Q: The target is the phospholipid transport system transporter-binding protein of Nitrosomonas halophila: MTDGLENSVSVADDQLIVDGPILFENVMRVMQAGVVRIGGRRLEVDFTHVTEVDSSAVSMLLEWLRTAQAKGCQLRLVNLPENLRSLIKLYDVVDLLPLDDRNPS

The starting minibinder is: MDFDEAFEALKAAVENKASAEEIVSAAENLLEAVKTSGDRTDRVMSLIFIEALVEKEAPDDGREEMKEIVKEIKKIDKEKRKAQ

Folding the sequences together gives this model.
Amino acid sequence: MTDGLENSVSVADDQLIVDGPILFENVMRVMQAGVVRIGGRRLEVDFTHVTEVDSSAVSMLLEWLRTAQAKGCQLRLVNLPENLRSLIKLYDVVDLLPLDDRNPS
Amino acid sequence: MDFDEAFEALKAAVENKASAEEIVSAAENLLEAVKTSGDRTDRVMSLIFIEALVEKEAPDDGREEMKEIVKEIKKIDKEKRKAQ
Repeated sequence: MTDGLENSVSVADDQLIVDGPILFENVMRVMQAGVVRIGGRRLEVDFTHVTEVDSSAVSMLLEWLRTAQAKGCQLRLVNLPENLRSLIKLYDVVDLLPLDDRNPS
Repeated sequence: MDFDEAFEALKAAVENKASAEEIVSAAENLLEAVKTSGDRTDRVMSLIFIEALVEKEAPDDGREEMKEIVKEIKKIDKEKRKAQ
């Protein structure tokens, strides 16, 4: 019990998996899904299955960051697609976001 | 109106397909909150959202007013970055 959680519910509660596109047409729905999950001590958001992004995805990340900071939630963003990384650099907000594998170059 | 209230109001107006006047008013309130906040996260978050709104779903009647709001946020961001 102490070292191995017997069910995956706690892990699922600390993780959000984003599937499909993140575009302006759906970004408000994706924003809300993340906001309701930002309430515990930490949240990991996994972008492995994200298929397409536009600039609105950066606004989404910043909203999640603001929410996490306000609630004391440790936000971790993993497996960001290269297009999203490029947009983050374009708006010069790399230093604001908790990027897991941030390239220091 | 504080930043969180202003941003949520704009999102709600867009989601509910409010009138052009209501959407522009919400964007104007957000601009004022950005000016008061001084926080770069708030500026960039607002800039990107309003810019995307103008490009993708803005009602024709309010599009030019929102374009002016985008220009003003860009001006503020440029001025703050030069001061660094």

A: All structures and binding effects here are predictions from modelled interfaces, not measurements.

Q: In T41I+D61G, binder Thr41 starts against target Leu62 and Arg66, while Asp61 has no steady contact. True or false: this mutant is predicted to bind more weakly.

A: True. Ile41 also reaches target Leu65 and Leu96, and Gly61 makes no steady contact. Its bulk or a looser binder loop may be costly, but the contacts don't explain the decline. The starting design remains the parent sequence.

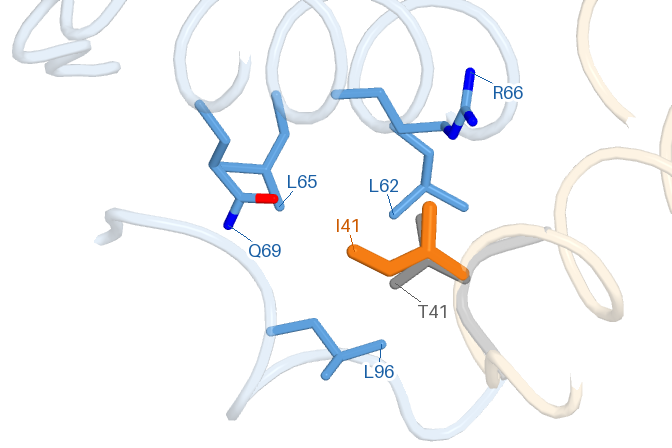
T41I near target Leu62, Leu65, Arg66 and Leu96, with the old side chain gray, the new one orange and target residues blue. Here and below, any dashes link polar atoms that lie close in one sampled model; some don't hold up in repeat predictions, and the text doesn't count them.

Q: Is predicted binding preserved in M45P+R81Y? Binder Met45 lies against target Leu62, Glu63 and Arg66, with a backbone hydrogen bond to Ser59. Binder Arg81 forms a salt bridge with target Asp92.

A: No, it falls sharply. No reliable bound arrangement emerges. Proline probably disrupts the binder's third helix, and tyrosine cannot form a salt bridge.

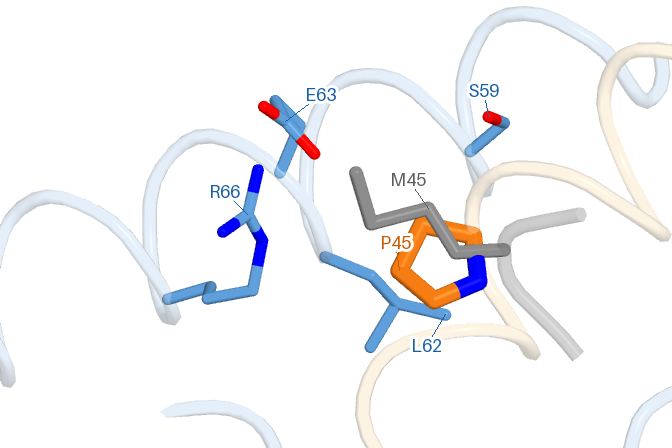
M45P beside target Ser59, Leu62, Glu63 and Arg66.

Q: Binder Phe49 rests on target Phe24 and Met28, and binder Arg81 pairs with target Asp92. How does F49Y+R81H affect the computed favourability of binding?

A: It drops steeply. His81 hydrogen-bonds to target Asp92, and binder Lys56 gains a salt bridge to target Glu25. Tyr49 keeps Phe24, but target Met28 loses it along with binder Lys11 and Val14. A hydroxyl may suit this nonpolar patch poorly, though the lost Arg81 bridge could also matter.

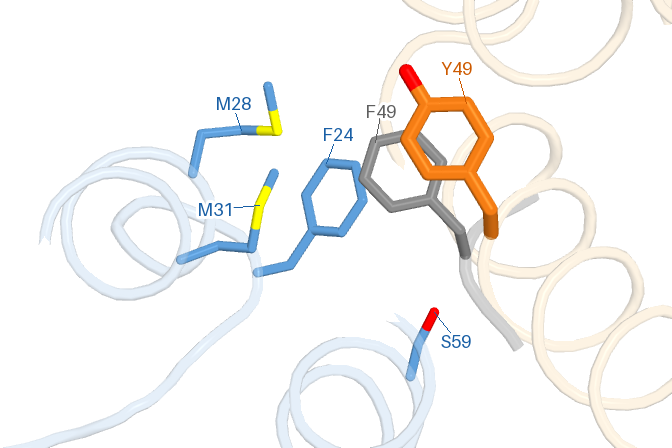
F49Y beside target Phe24, Met28 and Met31.

Q: Binder Lys56 touches target Phe24. True or false: K56E+R81F, which also replaces the arginine paired with target Asp92, weakens predicted binding.

A: True, greatly. Glu56 still touches Phe24, but Phe81 has no steady contact, and binder Arg40 and Met45 lose hydrogen bonds. Replacing positive charges near the target's acidic Glu25 and Asp92 is a plausible cause.

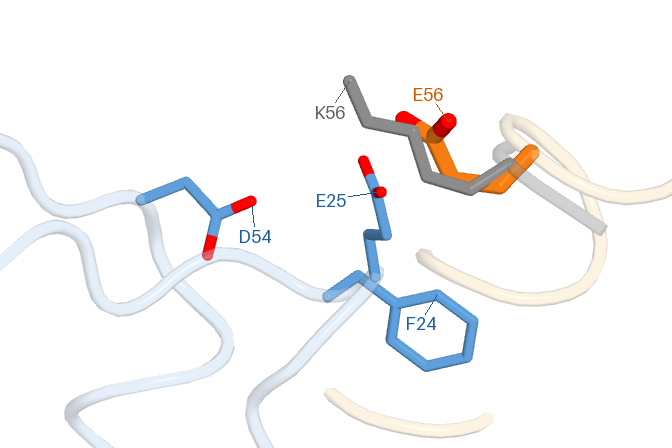
K56E near target Phe24, Glu25 and Asp54.

Q: Does modelled binding survive F7I+E51L? Binder Phe7 leans on target Glu63, and binder Glu51 grazes target Tyr91.

A: No, it is much reduced. The complex cannot be placed with confidence, so there are no contacts to explain it. Isoleucine may fill the aromatic ring's space badly.

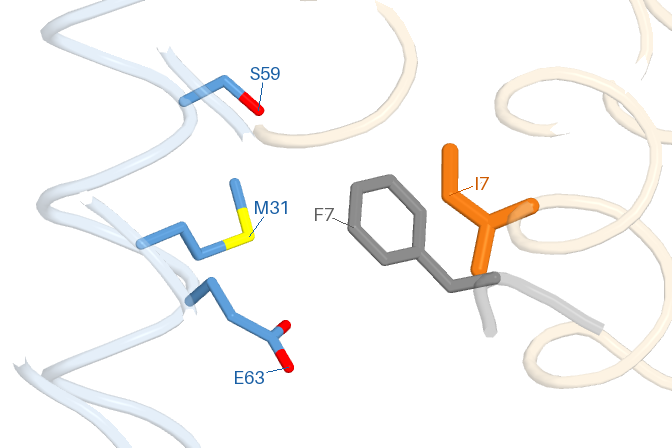
F7I near target Met31, Ser59 and Glu63.

Q: Binder Asp4 forms a salt bridge with target Arg66, and binder Ala52 sits on target Phe24. What does D4S+A52S do to predicted favourability?

A: It goes up, and this mutant becomes the parent sequence. Ser4 hydrogen-bonds to Arg66, while Ser52 keeps Phe24 and adds a hydrogen bond to target Ser55. Binder Thr41 loses Arg66. Small hydroxyl side chains seem to suit these polar partners, though neither edit can be credited alone.

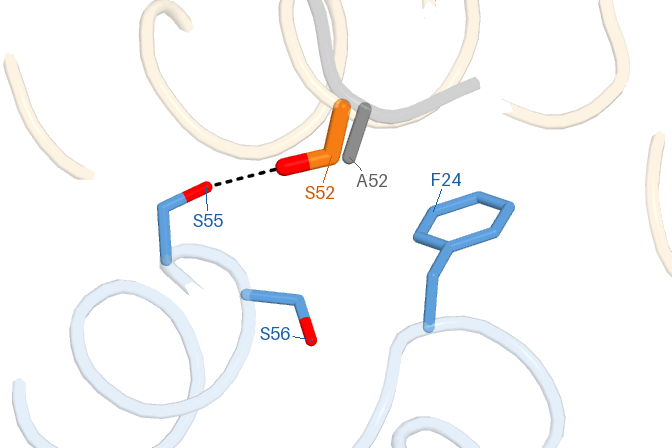
A52S beside target Phe24, Ser55 and Ser56.

Q: Binder Ile48 nestles among target Ser55, Val58, Ser59 and Tyr91, and binder Glu51 now hydrogen-bonds to that tyrosine. True or false: I48S+E51L lowers predicted affinity.

A: True. Ser48 keeps those neighbours, hydrogen-bonding to the Ser59 backbone, but Leu51 only brushes Ser55 and Tyr91. Binder Ser4 and Ser52 lose their hydrogen bonds too. Serine probably underfills the site, and leucine cannot bond to the tyrosine's hydroxyl.

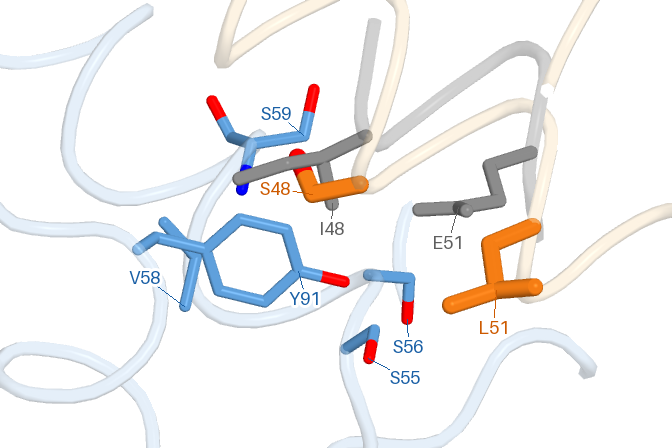
I48S+E51L near target Ser55, Val58, Ser59 and Tyr91.

Q: Is predicted binding preserved in A9N+K56N? Binder Ala9 has no steady contact, and Lys56 touches target Phe24.

A: Yes, essentially. Asn9 stays off the target and Asn56 still meets Phe24, suggesting that lysine is not indispensable here. The parent sequence is unchanged.

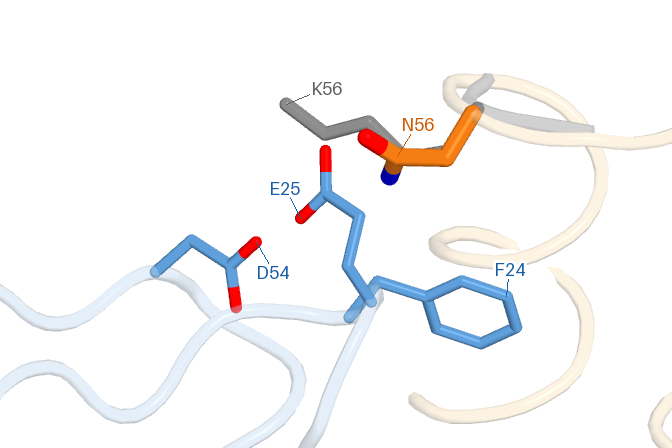
K56N near target Phe24, Glu25 and Asp54.

Q: Binder Leu53 and Lys56 both cover target Phe24. How does computed favourability respond to L53R+K56G?

A: It falls a long way. Arg53 still touches Phe24, but Gly56 and binder Val14 do not, and contacts from binder Phe7 and Lys11 disappear. The ring probably prefers nonpolar cover at binder position 53, and glycine may also loosen the helix.

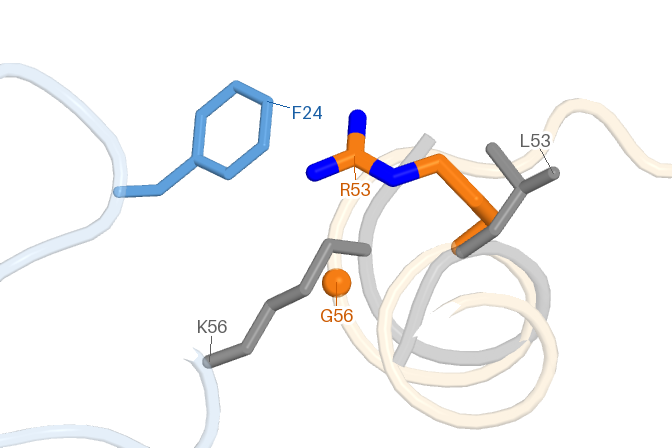
L53R+K56G near target Phe24, with the old binder laid onto the new pose.

Q: Binder Arg40 hydrogen-bonds to the backbone of target Asp92, and binder Met45 contacts target Ser59, Leu62, Glu63 and Arg66. True or false: R40T+M45L makes a weaker predicted binder.

A: False, it makes a stronger one, the new parent sequence. Thr40 skims target Leu96, and Leu45 fits against Ser59, Leu62 and Glu63. Binder Thr41 regains Arg66, and binder Arg81 settles against Asp92. Helix-friendly leucine may seat the binder better, though Thr40 could contribute.

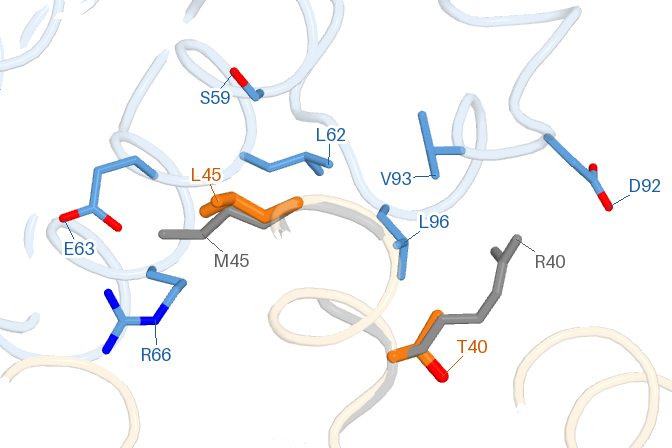
R40T+M45L near target Ser59, Leu62, Glu63, Asp92 and Leu96.

Q: Neither binder Ser25 nor Ala27 steadily touches the target. Does predicted binding hold in S25A+A27G?

A: Yes, it barely shifts, and the edits are not kept. Both positions remain outside the interface, which probably explains their tolerance. Binder Lys56 gains a salt bridge to target Asp54 without evident benefit.

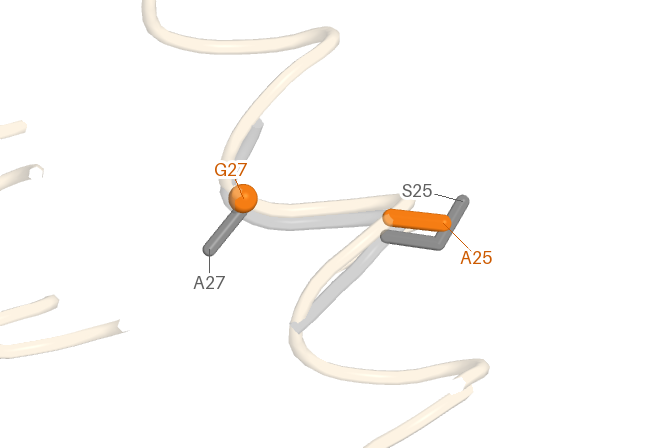
S25A+A27G, with no target residue close enough to draw.

Q: Binder Glu15 grazes target Met28, while Ser25 makes no steady contact. How does E15A+S25A affect modelled favourability?

A: It is about the same, so the parent sequence stays. Ala15 also just grazes Met28 and Ala25 stays clear, so these side chains apparently contribute little.

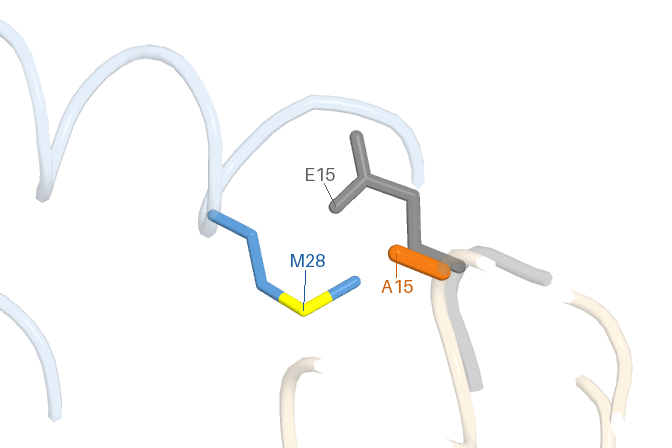
E15A near target Met28.

Q: Binder Thr41 meets target Leu62 and Arg66, and binder Ser46 has no steady partner. True or false: T41V+S46A weakens predicted binding.

A: False; it hardly moves, and the mutant is not carried forward. Val41 adds target Leu65, while Ala46 stays away. Valine is close to threonine in shape, which may explain the tolerance. As with isoleucine, extra contact brings no evident gain.

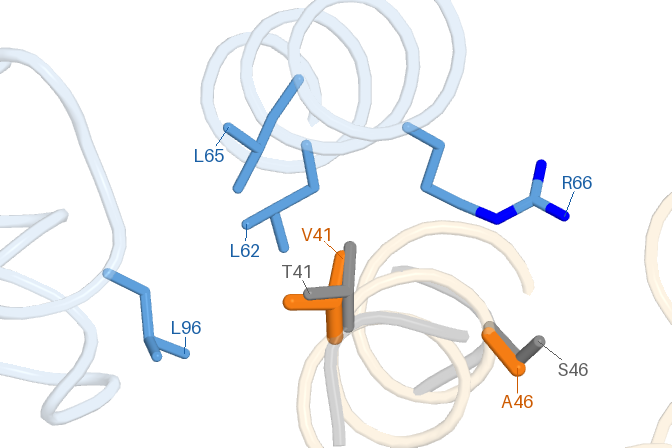
T41V+S46A with target Leu62, Leu65, Arg66 and Leu96.

Q: Is computed binding maintained in K11M+V44A? Binder Lys11 lies along target Met28 and Met31, and binder Val44 against target Leu62 and Val93.

A: No, it's reduced. Met11 keeps both methionines, but Ala44 scarcely reaches Leu62, Val93 and Leu96, and binder Ile48 loses target Ser55. A gap over this hydrophobic patch is a likely cause, although Met11 cannot be ruled out.

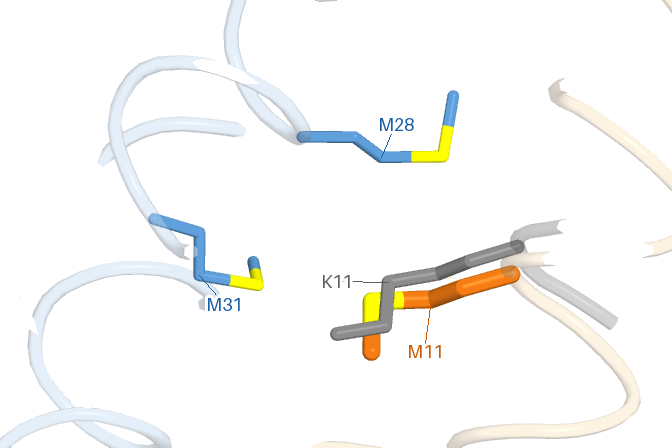
K11M beside target Met28 and Met31.

Q: Binder Asp42 forms a salt bridge with target Arg66, and binder Lys56 now has one with target Glu25 while touching Phe24. What happens to predicted favourability with D42Y+K56F?

A: It goes down. Tyr42 rests on Arg66, and Phe56 on target Phe24 and Asp54. Aromatic packing apparently fails to replace the charge pairs. Since asparagine was tolerated at position 56 in an earlier parent sequence, losing Asp42 may matter more.

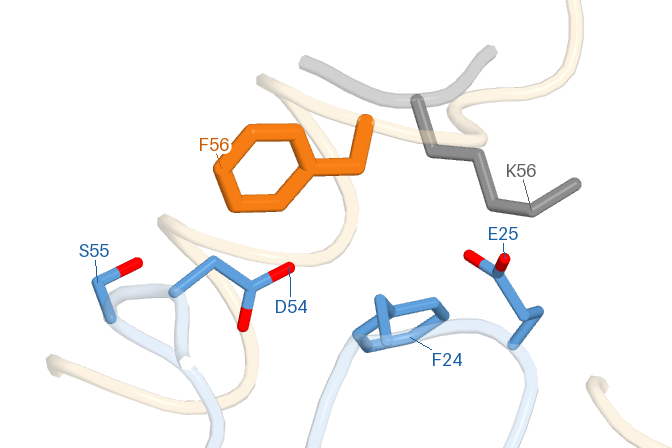
K56F near target Phe24, Glu25 and Asp54.

Q: Binder Phe3 lies on target Arg66, and binder Leu45 on target Ser59, Leu62 and Glu63. True or false: F3V+L45Y is expected to bind more weakly.

A: True, by a wide margin. Val3 loses steady contact. Tyr45 adds Arg66 and a hydrogen bond to Glu63, but binder Phe7 and Lys11 lose target Met31, and Phe7 also leaves Glu63. The bulky ring may push the first helix away, while valine gives up phenylalanine's hold on the arginine.

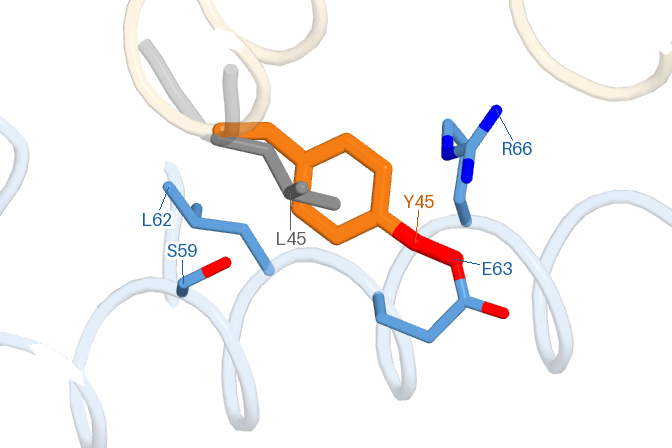
L45Y beside target Ser59, Leu62, Glu63 and Arg66.

Q: Is predicted binding preserved in L45A+K56L? Binder Leu45 touches target Ser59, Leu62 and Glu63, while binder Lys56 meets target Phe24 and pairs with Glu25.

A: No, it is far weaker. Ala45 keeps Leu62 and makes a backbone hydrogen bond to Ser59, but loses Glu63. Leu56 retains only Phe24, and binder Phe7 and Lys11 leave target Met31. Alanine probably leaves the centre underfilled, perhaps compounded by the lost salt bridge.

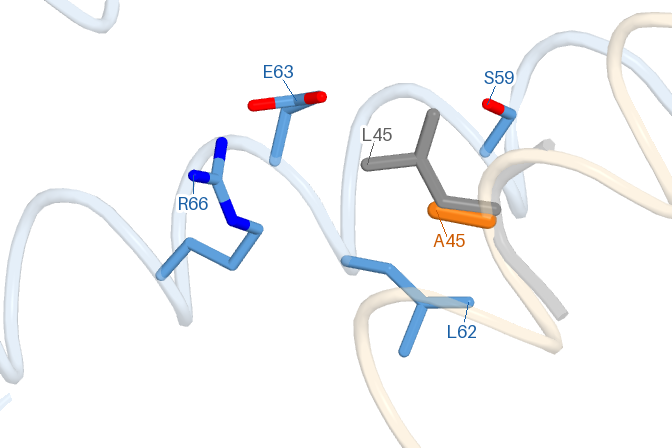
L45A beside target Ser59, Leu62, Glu63 and Arg66.

Q: Which design comes out best?

A: The one carrying D4S+R40T+M45L+A52S, predicted to bind far better than the start, with a confidently modelled interface: MDFSEAFEALKAAVENKASAEEIVSAAENLLEAVKTSGDTTDRVLSLIFIESLVEKEAPDDGREEMKEIVKEIKKIDKEKRKAQ

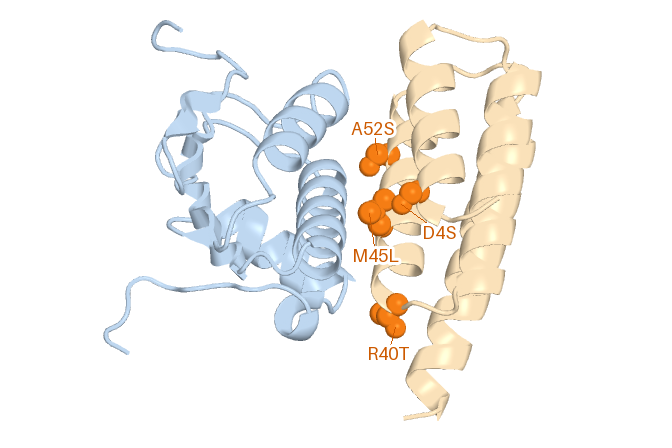
The final complex, with the target pale blue, the binder pale orange and side chains that differ from the start as orange spheres.

Q: What does this target want from a binder?

A: The predictions favour a nonpolar face on the binder's third helix. Val44, Leu45 and Ile48 cover the target's surface from Val58 and Leu62 to Tyr91 and Val93, while Phe49 and Leu53 cover target Phe24. From the first helix, Phe3 meets target Arg66, and Phe7, Lys11 and Val14 cover the target's Met28 and Met31 patch.

Around that core, they favour matched polar partners: binder Ser4 and Asp42 for target Arg66, binder Ser52 for target Ser55, binder Glu51 for target Tyr91, and binder Arg81 for target Asp92. Binder positions 40 and 41 suit a small side chain such as threonine, and position 56 accepts lysine or asparagine.

Because the edits come in pairs, individual effects remain inferences. Still, the predictions argue against proline, alanine or tyrosine at binder position 45, shrinking 44 or 48, adding polarity at 49 or 53, and replacing Phe3, Phe7 or Arg81.